# A nanobody against an ArsR-family transcriptional regulator

The binder covers a patch of an ArsR-family transcriptional regulator made of several helices, a short strand and their adjoining loops.

Target sequence: MTTALHATVEAQACCAPLVAAPISPPDAEALARTLKALADPTRLRLLSLVAAHEGGEACVCDLTDPVGLSQPTVSHHLKVLVDAGLLTRDKRGVWAYYALVPGALDSVAAVLATRLRG

Starting nanobody: QVQLQESGGGLVQAGGSLRLSCAASGHTSNIYAIGWFRQAPGKEREFVGAIKWSDGSTSYADSVKDRFTISRDNAKNTVYLEMNNLKPEDTAVYYCAALLLLLPDLSGIEFYQYWGQGTQVTVSS

Predicted structure:
């Protein structure tokens, strides 16, 4: 609590001073890329399916039927999640396995909770 | 996709200096930070330091603080690791890696998705 703000409470406070450093423009861009990757019902379902698979990883072949989409479409969604840093991809010959980056979603939530609330 | 290539490793006497380069190509606009890691024979790969793409801020492992400096050349998409006052304990394969996710702590090896093939640094006593 500071007494510095009491003088600006009267009629109008159009230019209140900052009380903390705001998120930088480049950090806002990075966070937005991550949030855009998450802002899709299919991608949220894919993340949930990967997390629920035995061994903590899933092959693209196990993901098409549950979401009801073609393999090229599922692979595109998975690539978006990998490019956002939310999944890892491990290809061995014809097999591509996807796993959630441990702690990545917790870190995104923590950034939202700490960088964007007052 | 991001591709990384290290260069500049070699043999150097204790107390000497060496500069490593990490050239990034591909979809580099997605990079949040570049980290340097190293692995000595028989040891786990460990964090050396990192630089944020956004503002050039750096962080370092305690063991190399004040001896190593990370910088970047934005025009060339290249990150440098300047290593000064090298010790035999610094002998390792050095890797650069790309972090795509915004994180407050850049030392978490598990979050780095793209890796170079490494360059050997050998410090003789």
């Amino acid at each position: 609590m500071t007494t510095a703000l009491h003088a600006t409470v009267e009629a109008q406070a159009c230019c209140a001073p900052l009380v903390a450093a705001p998120i930088s423009p480049p950090d806002a861009e990075a966070l937005a890329r991550t949030l855009k990757a998450l802002a899709d019902p299919t991608r949220l379902r894919l993340l949930s399916l990967v997390a629920a698979h035995e061994g903590g990883e899933a092959c693209v072949c196990d993901l098409t039927d549950p979401v009801g989409l073609s393999q090229p479409t599922v692979s595109h969604h998975l690539k978006v999640l990998v490019d956002a840093g939310l999944l890892t991809r491990d290809k061995r010959g014809v097999w591509a396995y996807y796993a959630l980056v441990p702690g990545a979603l917790d870190s995104v939530a923590a950034v939202l909770a700490t960088r964007l609330r007052g | 996709q991001v591709q990384l290539q290290e260069s500049g490793g070699g043999l150097v006497q204790a107390g000497g200096s060496l500069r490593l380069s990490c050239a990034a190509s591909g979809h580099t606009s997605n990079i949040y930070a570049i980290g340097w890691f190293r692995q000595a024979p028989g040891k786990e790969r460990e964090f050396v330091g990192a630089i944020k793409w956004s503002d050039g801020s750096t962080s370092y492992a305690d063991s190399v603080k004040d001896r190593f400096t990370i910088s970047r050349d934005n025009a060339k998409n290249t990150v440098y690791l300047e290593m000064n006052n090298l010790k035999p304990e610094d002998t390792a394969v050095y890797y650069c890696a790309a972090l795509l996710l915004l994180l407050p702590d850049l030392s978490g090896i598990e979050f780095y998705q793209y890796w170079g093939q490494g360059t050997q640094v050998t410090v003789s006593s």

All structures and binding outcomes here are computer predictions, not measurements. Residues are numbered sequentially along each chain, without an antibody numbering scheme, and every swap is in the binder.

## The CDR loops and their footholds

Relative to the starting design, K52N with F111I makes the predicted interaction weaker. In the original binder, Lys52 in CDR2 forms a salt bridge with target Asp27, and Phe111 in CDR3 rests on target Gly103 and Ala104. Asparagine lacks the charge and isoleucine the flat ring, but the variant has no reliable pose to show which matters.

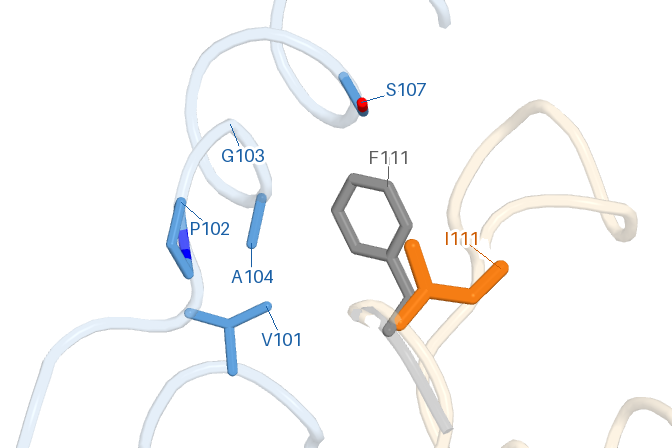
F111I, laid onto the earlier pose near target Gly103 and Ala104, with the old side chain gray, the new one orange and target residues blue. The close-ups each come from a single predicted structure, whose polar contacts are dashed; the discussion ignores those that don't recur across predictions.

The binder carrying S29W and E110V shows a predicted loss of affinity against the start. Its original Ser29 in CDR1 only grazes target Arg33, and its Glu110 in CDR3 brushes target Val101 and Pro102. These light contacts do not explain the loss, and the variant's placement is uncertain.

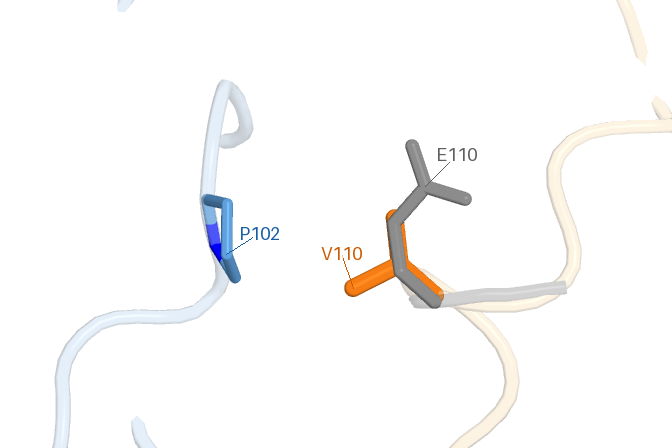
E110V beside target Pro102.

Per the model, K52A with L101V probably lowers affinity from the starting level. Alanine cannot form the salt bridge to target Asp27. Valine may be too short to replace binder Leu101, which lies against target Thr34 and Ala104. No dependable pose emerges.

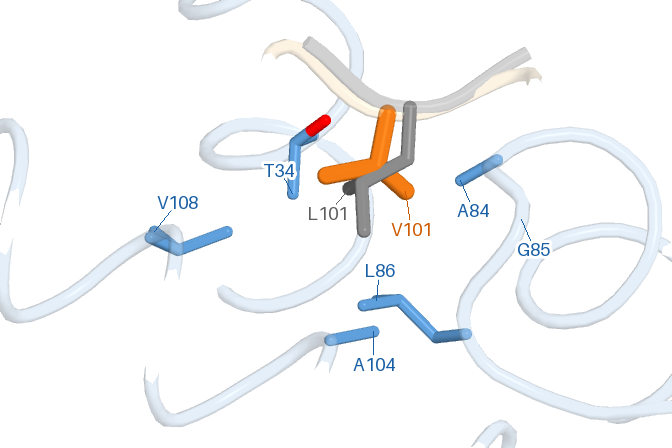
L101V near target Thr34 and Ala104.

Given S54K and Q113R, the variant is expected to bind less well than the start. Before the swaps, binder Ser54 sits against target Pro26, while binder Gln113 contacts target Gly85 and hydrogen-bonds to the backbone of Leu87. Long, charged side chains may fit these spots poorly, though the model cannot place the variant with confidence.

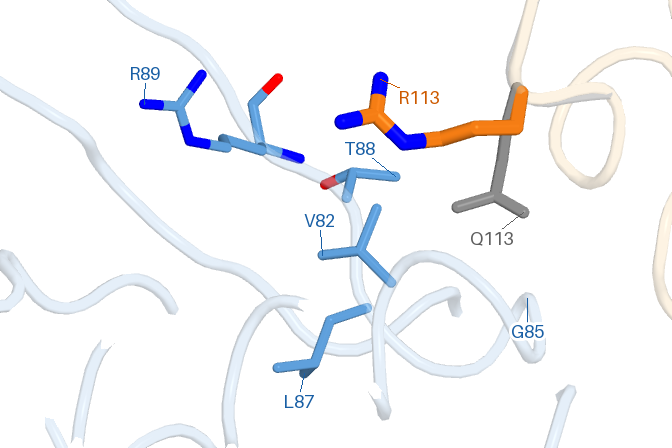
Q113R, laid onto the earlier pose near target Gly85 and Leu87.

K52L with F111Y leaves predicted binding about level with the start, which remains the best design so far. Binder Leu52 has no lasting target contact, so the salt bridge is gone. Binder Tyr111 keeps the ring's contacts with target Gly103 and Ala104 and adds a hydrogen bond to Ser107. Either the new bond offsets the loss, or neither matters much.

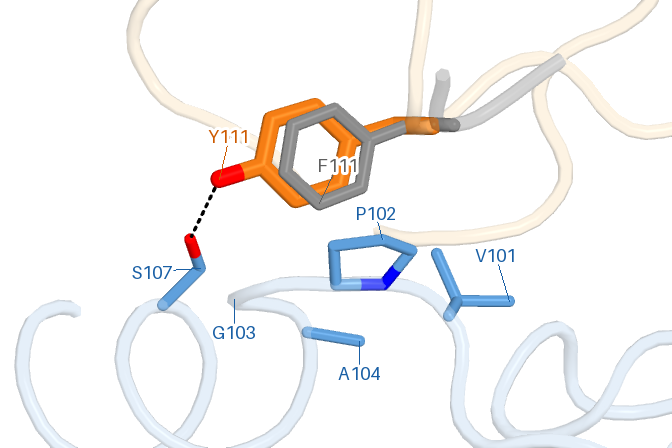
F111Y beside target Gly103, Ala104 and Ser107.

## CDR3 along the target's C-terminal helix and preceding loop

Compared with the start, the binder carrying H27S and E110D shows a predicted gain in affinity. Binder position 27 in CDR1 makes no consistent contact as either residue, and binder Asp110 skims target Val101 and Pro102 as the longer glutamate did. The contacts leave the gain unexplained. Both swaps are carried forward.

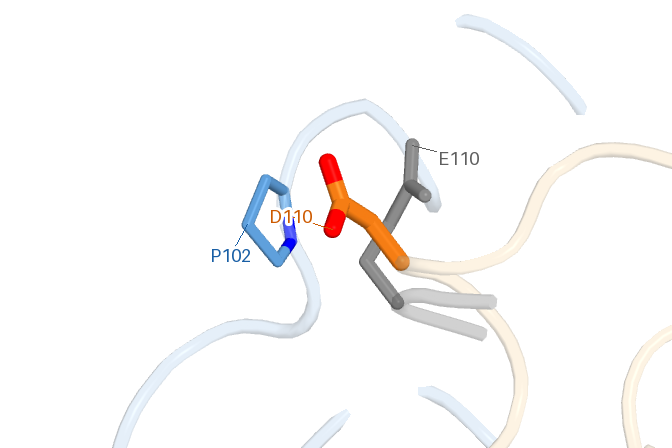
E110D beside target Pro102.

According to the model, P104S probably lowers affinity sharply from this new level. Binder Pro104 presses on target Val111, and the serine variant has no trustworthy pose. Proline offers a nonpolar ring and restricts the backbone, so the swap may cost both a hydrophobic contact and the shape of CDR3.

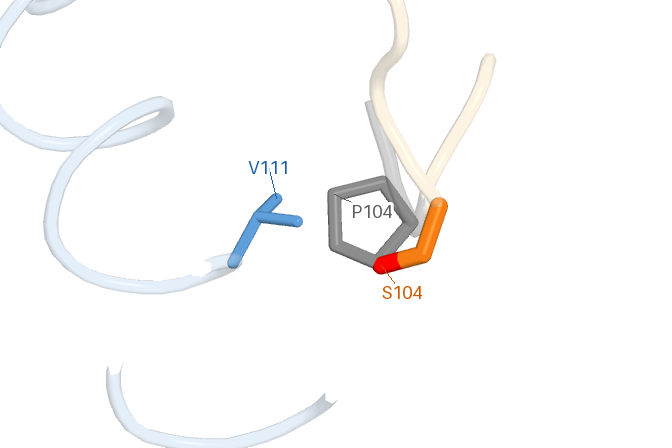
P104S, laid onto the earlier pose near target Val111.

With L101M and F111P, the variant is expected to bind better than the best design so far. Binder Met101 keeps leucine's contact with target Ala104 but not with Thr34. Where binder Phe111 lay against target Val101, Gly103 and Ala104, proline only brushes Val101, Pro102, Gly103 and Ser107. Binder Asp110 now settles onto target Pro102, while binder Leu102 leaves target Ala30. The gain may reflect loop shape more than added packing. Both swaps are kept.

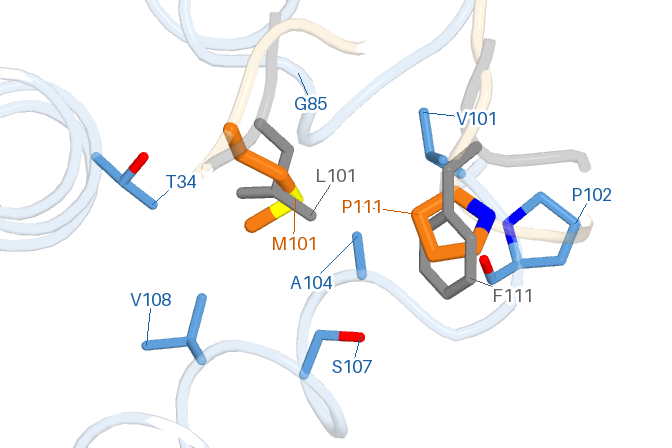
L101M and F111P among target Thr34, Val101, Pro102, Ala104 and Ser107.

## Around the target's strand and across CDR3

Relative to the best design so far, M101L with Q113R makes the predicted interaction much weaker. The first swap restores leucine against a patch where methionine contacts target Ala104. The second removes a glutamine that now hydrogen-bonds to the backbones of target Val82 and Leu87 and lies against Gly85 and Val101. Arginine may not reproduce that geometry, but no credible pose results and the two effects cannot be separated.

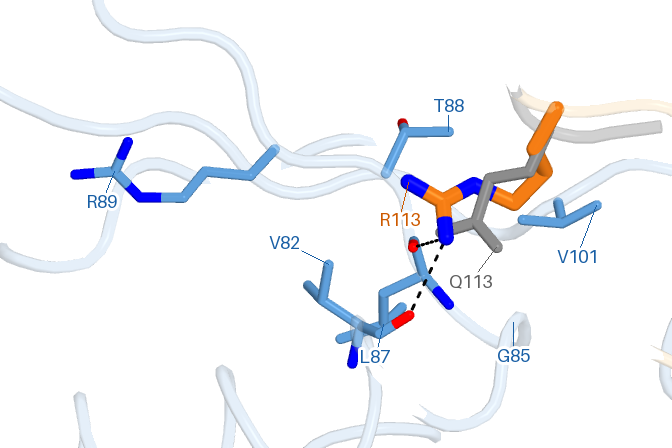
Q113R near target Val82, Gly85, Leu87 and Val101.

Against the same reference, the binder carrying L100V and D110E shows a large predicted loss of affinity. Binder Leu100 sits on target Asp83 and Gly85 and makes a backbone hydrogen bond to Arg33; valine only grazes Asp83, Ala84 and Gly85. Binder Glu110 retains the contact with target Pro102, and binder Gln1 gains a hydrogen bond to target Asp83. Valine's shorter reach is a plausible cause, though the return to glutamate may contribute.

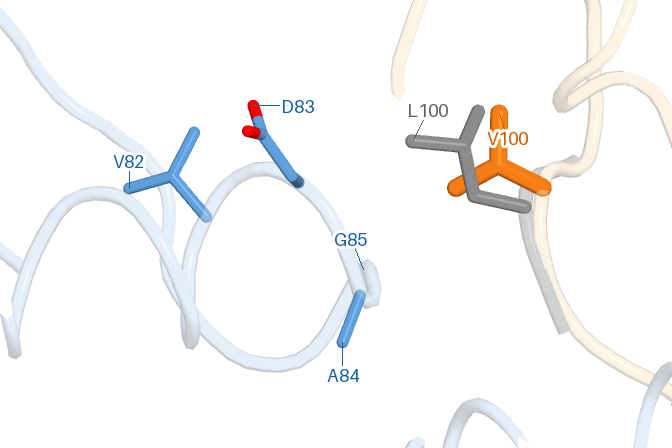
L100V beside target Asp83, Ala84 and Gly85.

Per the model, L103P probably boosts affinity over the best design so far. Binder Leu103 makes only glancing contact with target Ser107 and Val111, and proline brushes Val111 alone. With no contact added, the benefit may come from stiffening CDR3 beside binder Pro104. The swap is carried forward.

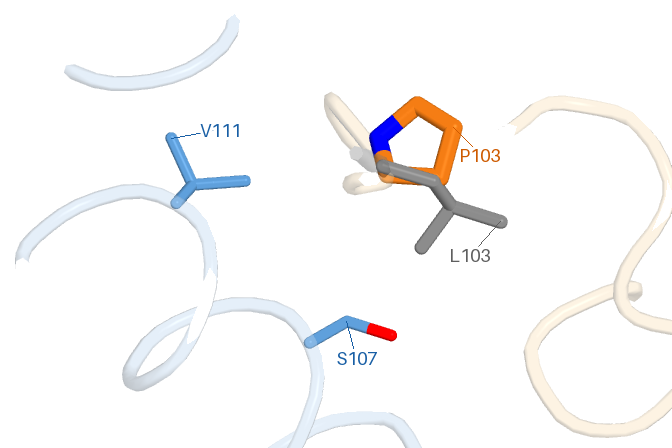
L103P near target Ser107 and Val111.

## The two sides of the patch and the stretch between them

Given Y32V and Q113F, the variant is expected to bind far less well than the best design so far. Binder Tyr32 in CDR1 hydrogen-bonds to target Asp27 and lies against Asp27 and Ala30, whereas valine just reaches Ala30 and Arg33. Binder Phe113 rests on target Thr88 and Val101 but cannot make glutamine's two hydrogen bonds. Binder Leu100 also shifts from target Asp83 to Gly85. Losing polar anchors on both sides likely outweighs the new packing.

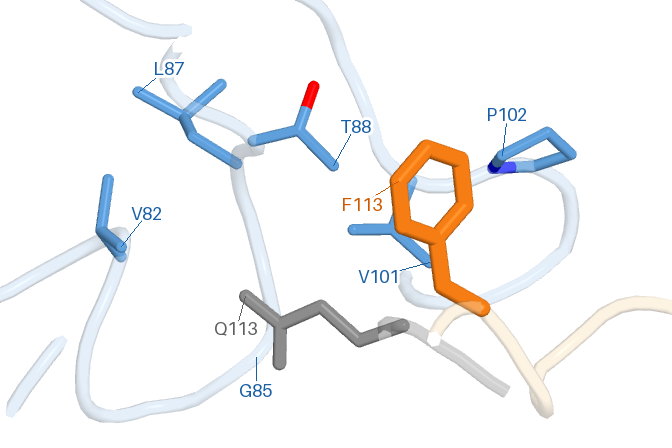
Q113F near target Val82, Leu87, Thr88 and Val101.

Relative to the best design so far, Y32R with Q113P makes predicted binding much weaker. Arginine could in principle pair with target Asp27 but lacks tyrosine's ring, and proline has no side-chain amide for the backbones of target Val82 and Leu87. These explanations are tentative, since the model finds no convincing pose.

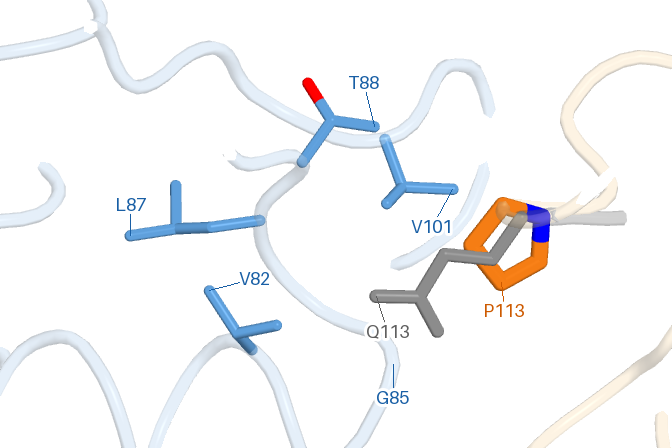
Q113P, laid onto the earlier pose near target Val82 and Leu87.

The binder carrying M101N and P111T shows a steep predicted drop in affinity from the best design so far. Binder Asn101 trades methionine's packing on target Ala104 for hydrogen bonds to Thr34 and the backbones of Ala84 and Gly85. Binder Thr111, like proline, touches the target only lightly, and binder Leu100 again moves from target Asp83 to Gly85. The new bonds may not repay the cost of stripping water from an amide, and the loop may also miss proline's rigidity.

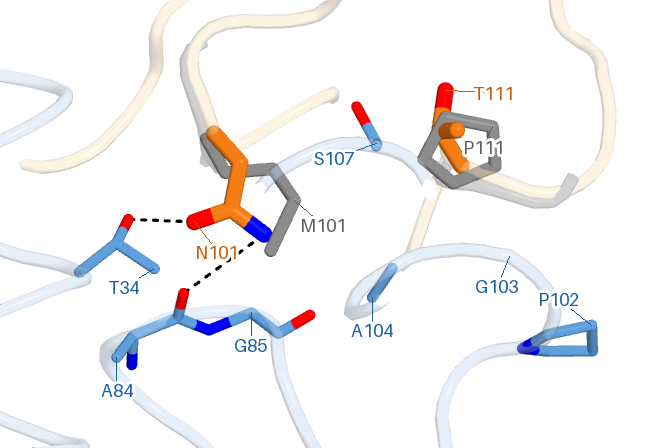
M101N and P111T among target Thr34, Ala84, Gly85, Pro102 and Ala104.

In the model, P111F probably lowers affinity relative to the best design so far. Proline skims target Val101, Pro102 and Ser107, while the restored phenylalanine packs against Gly103 and Ser107. Binder Leu102 and Asp110 gain backbone hydrogen bonds with target Ser107 and Gly103, respectively, and binder Leu100 slips from target Asp83 to Gly85. This lone swap suggests that proline helps through loop conformation, despite its lighter contact.

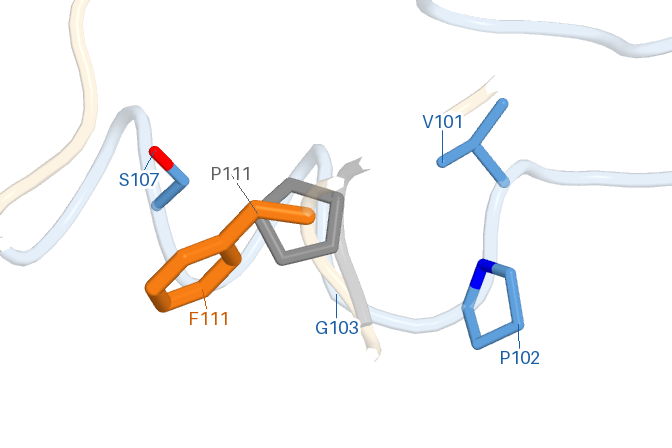
P111F beside target Val101, Pro102, Gly103 and Ser107.

## What the predictions favor

The best design overall carries H27S, L101M, L103P, E110D and F111P. It is predicted to bind far better than the start, with moderate confidence in the modelled interface.

Final nanobody: QVQLQESGGGLVQAGGSLRLSCAASGSTSNIYAIGWFRQAPGKEREFVGAIKWSDGSTSYADSVKDRFTISRDNAKNTVYLEMNNLKPEDTAVYYCAALLMLPPDLSGIDPYQYWGQGTQVTVSS

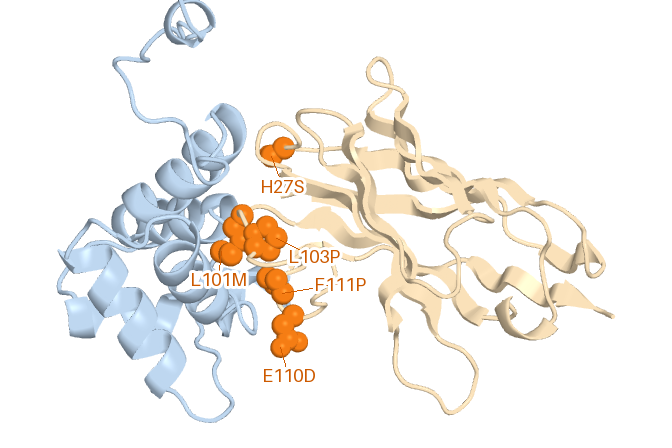
The final complex, with the target pale blue, the binder pale orange and side chains that differ from the start as orange spheres.

The predictions favor a nonpolar, proline-rich CDR3 between polar anchors. On one side, binder Tyr32 and Lys52 engage target Asp27, although the lysine can be replaced at little predicted cost when F111Y accompanies it. On the other, the amide of binder Gln113 bonds to the backbones of target Val82 and Leu87. Between them, binder Leu100, Met101 and Leu102 lay long nonpolar side chains on target Asp83, Ala104 and Val111, respectively, and binder Asp110 rests on target Pro102.

Single swaps support proline at binder positions 103, 104 and 111. Paired swaps argue, less directly, against replacing Tyr32 or Gln113, shortening Leu100, or putting a short or polar residue at binder position 101. Extra hydrogen bonds alone do not ensure better predicted binding to this surface.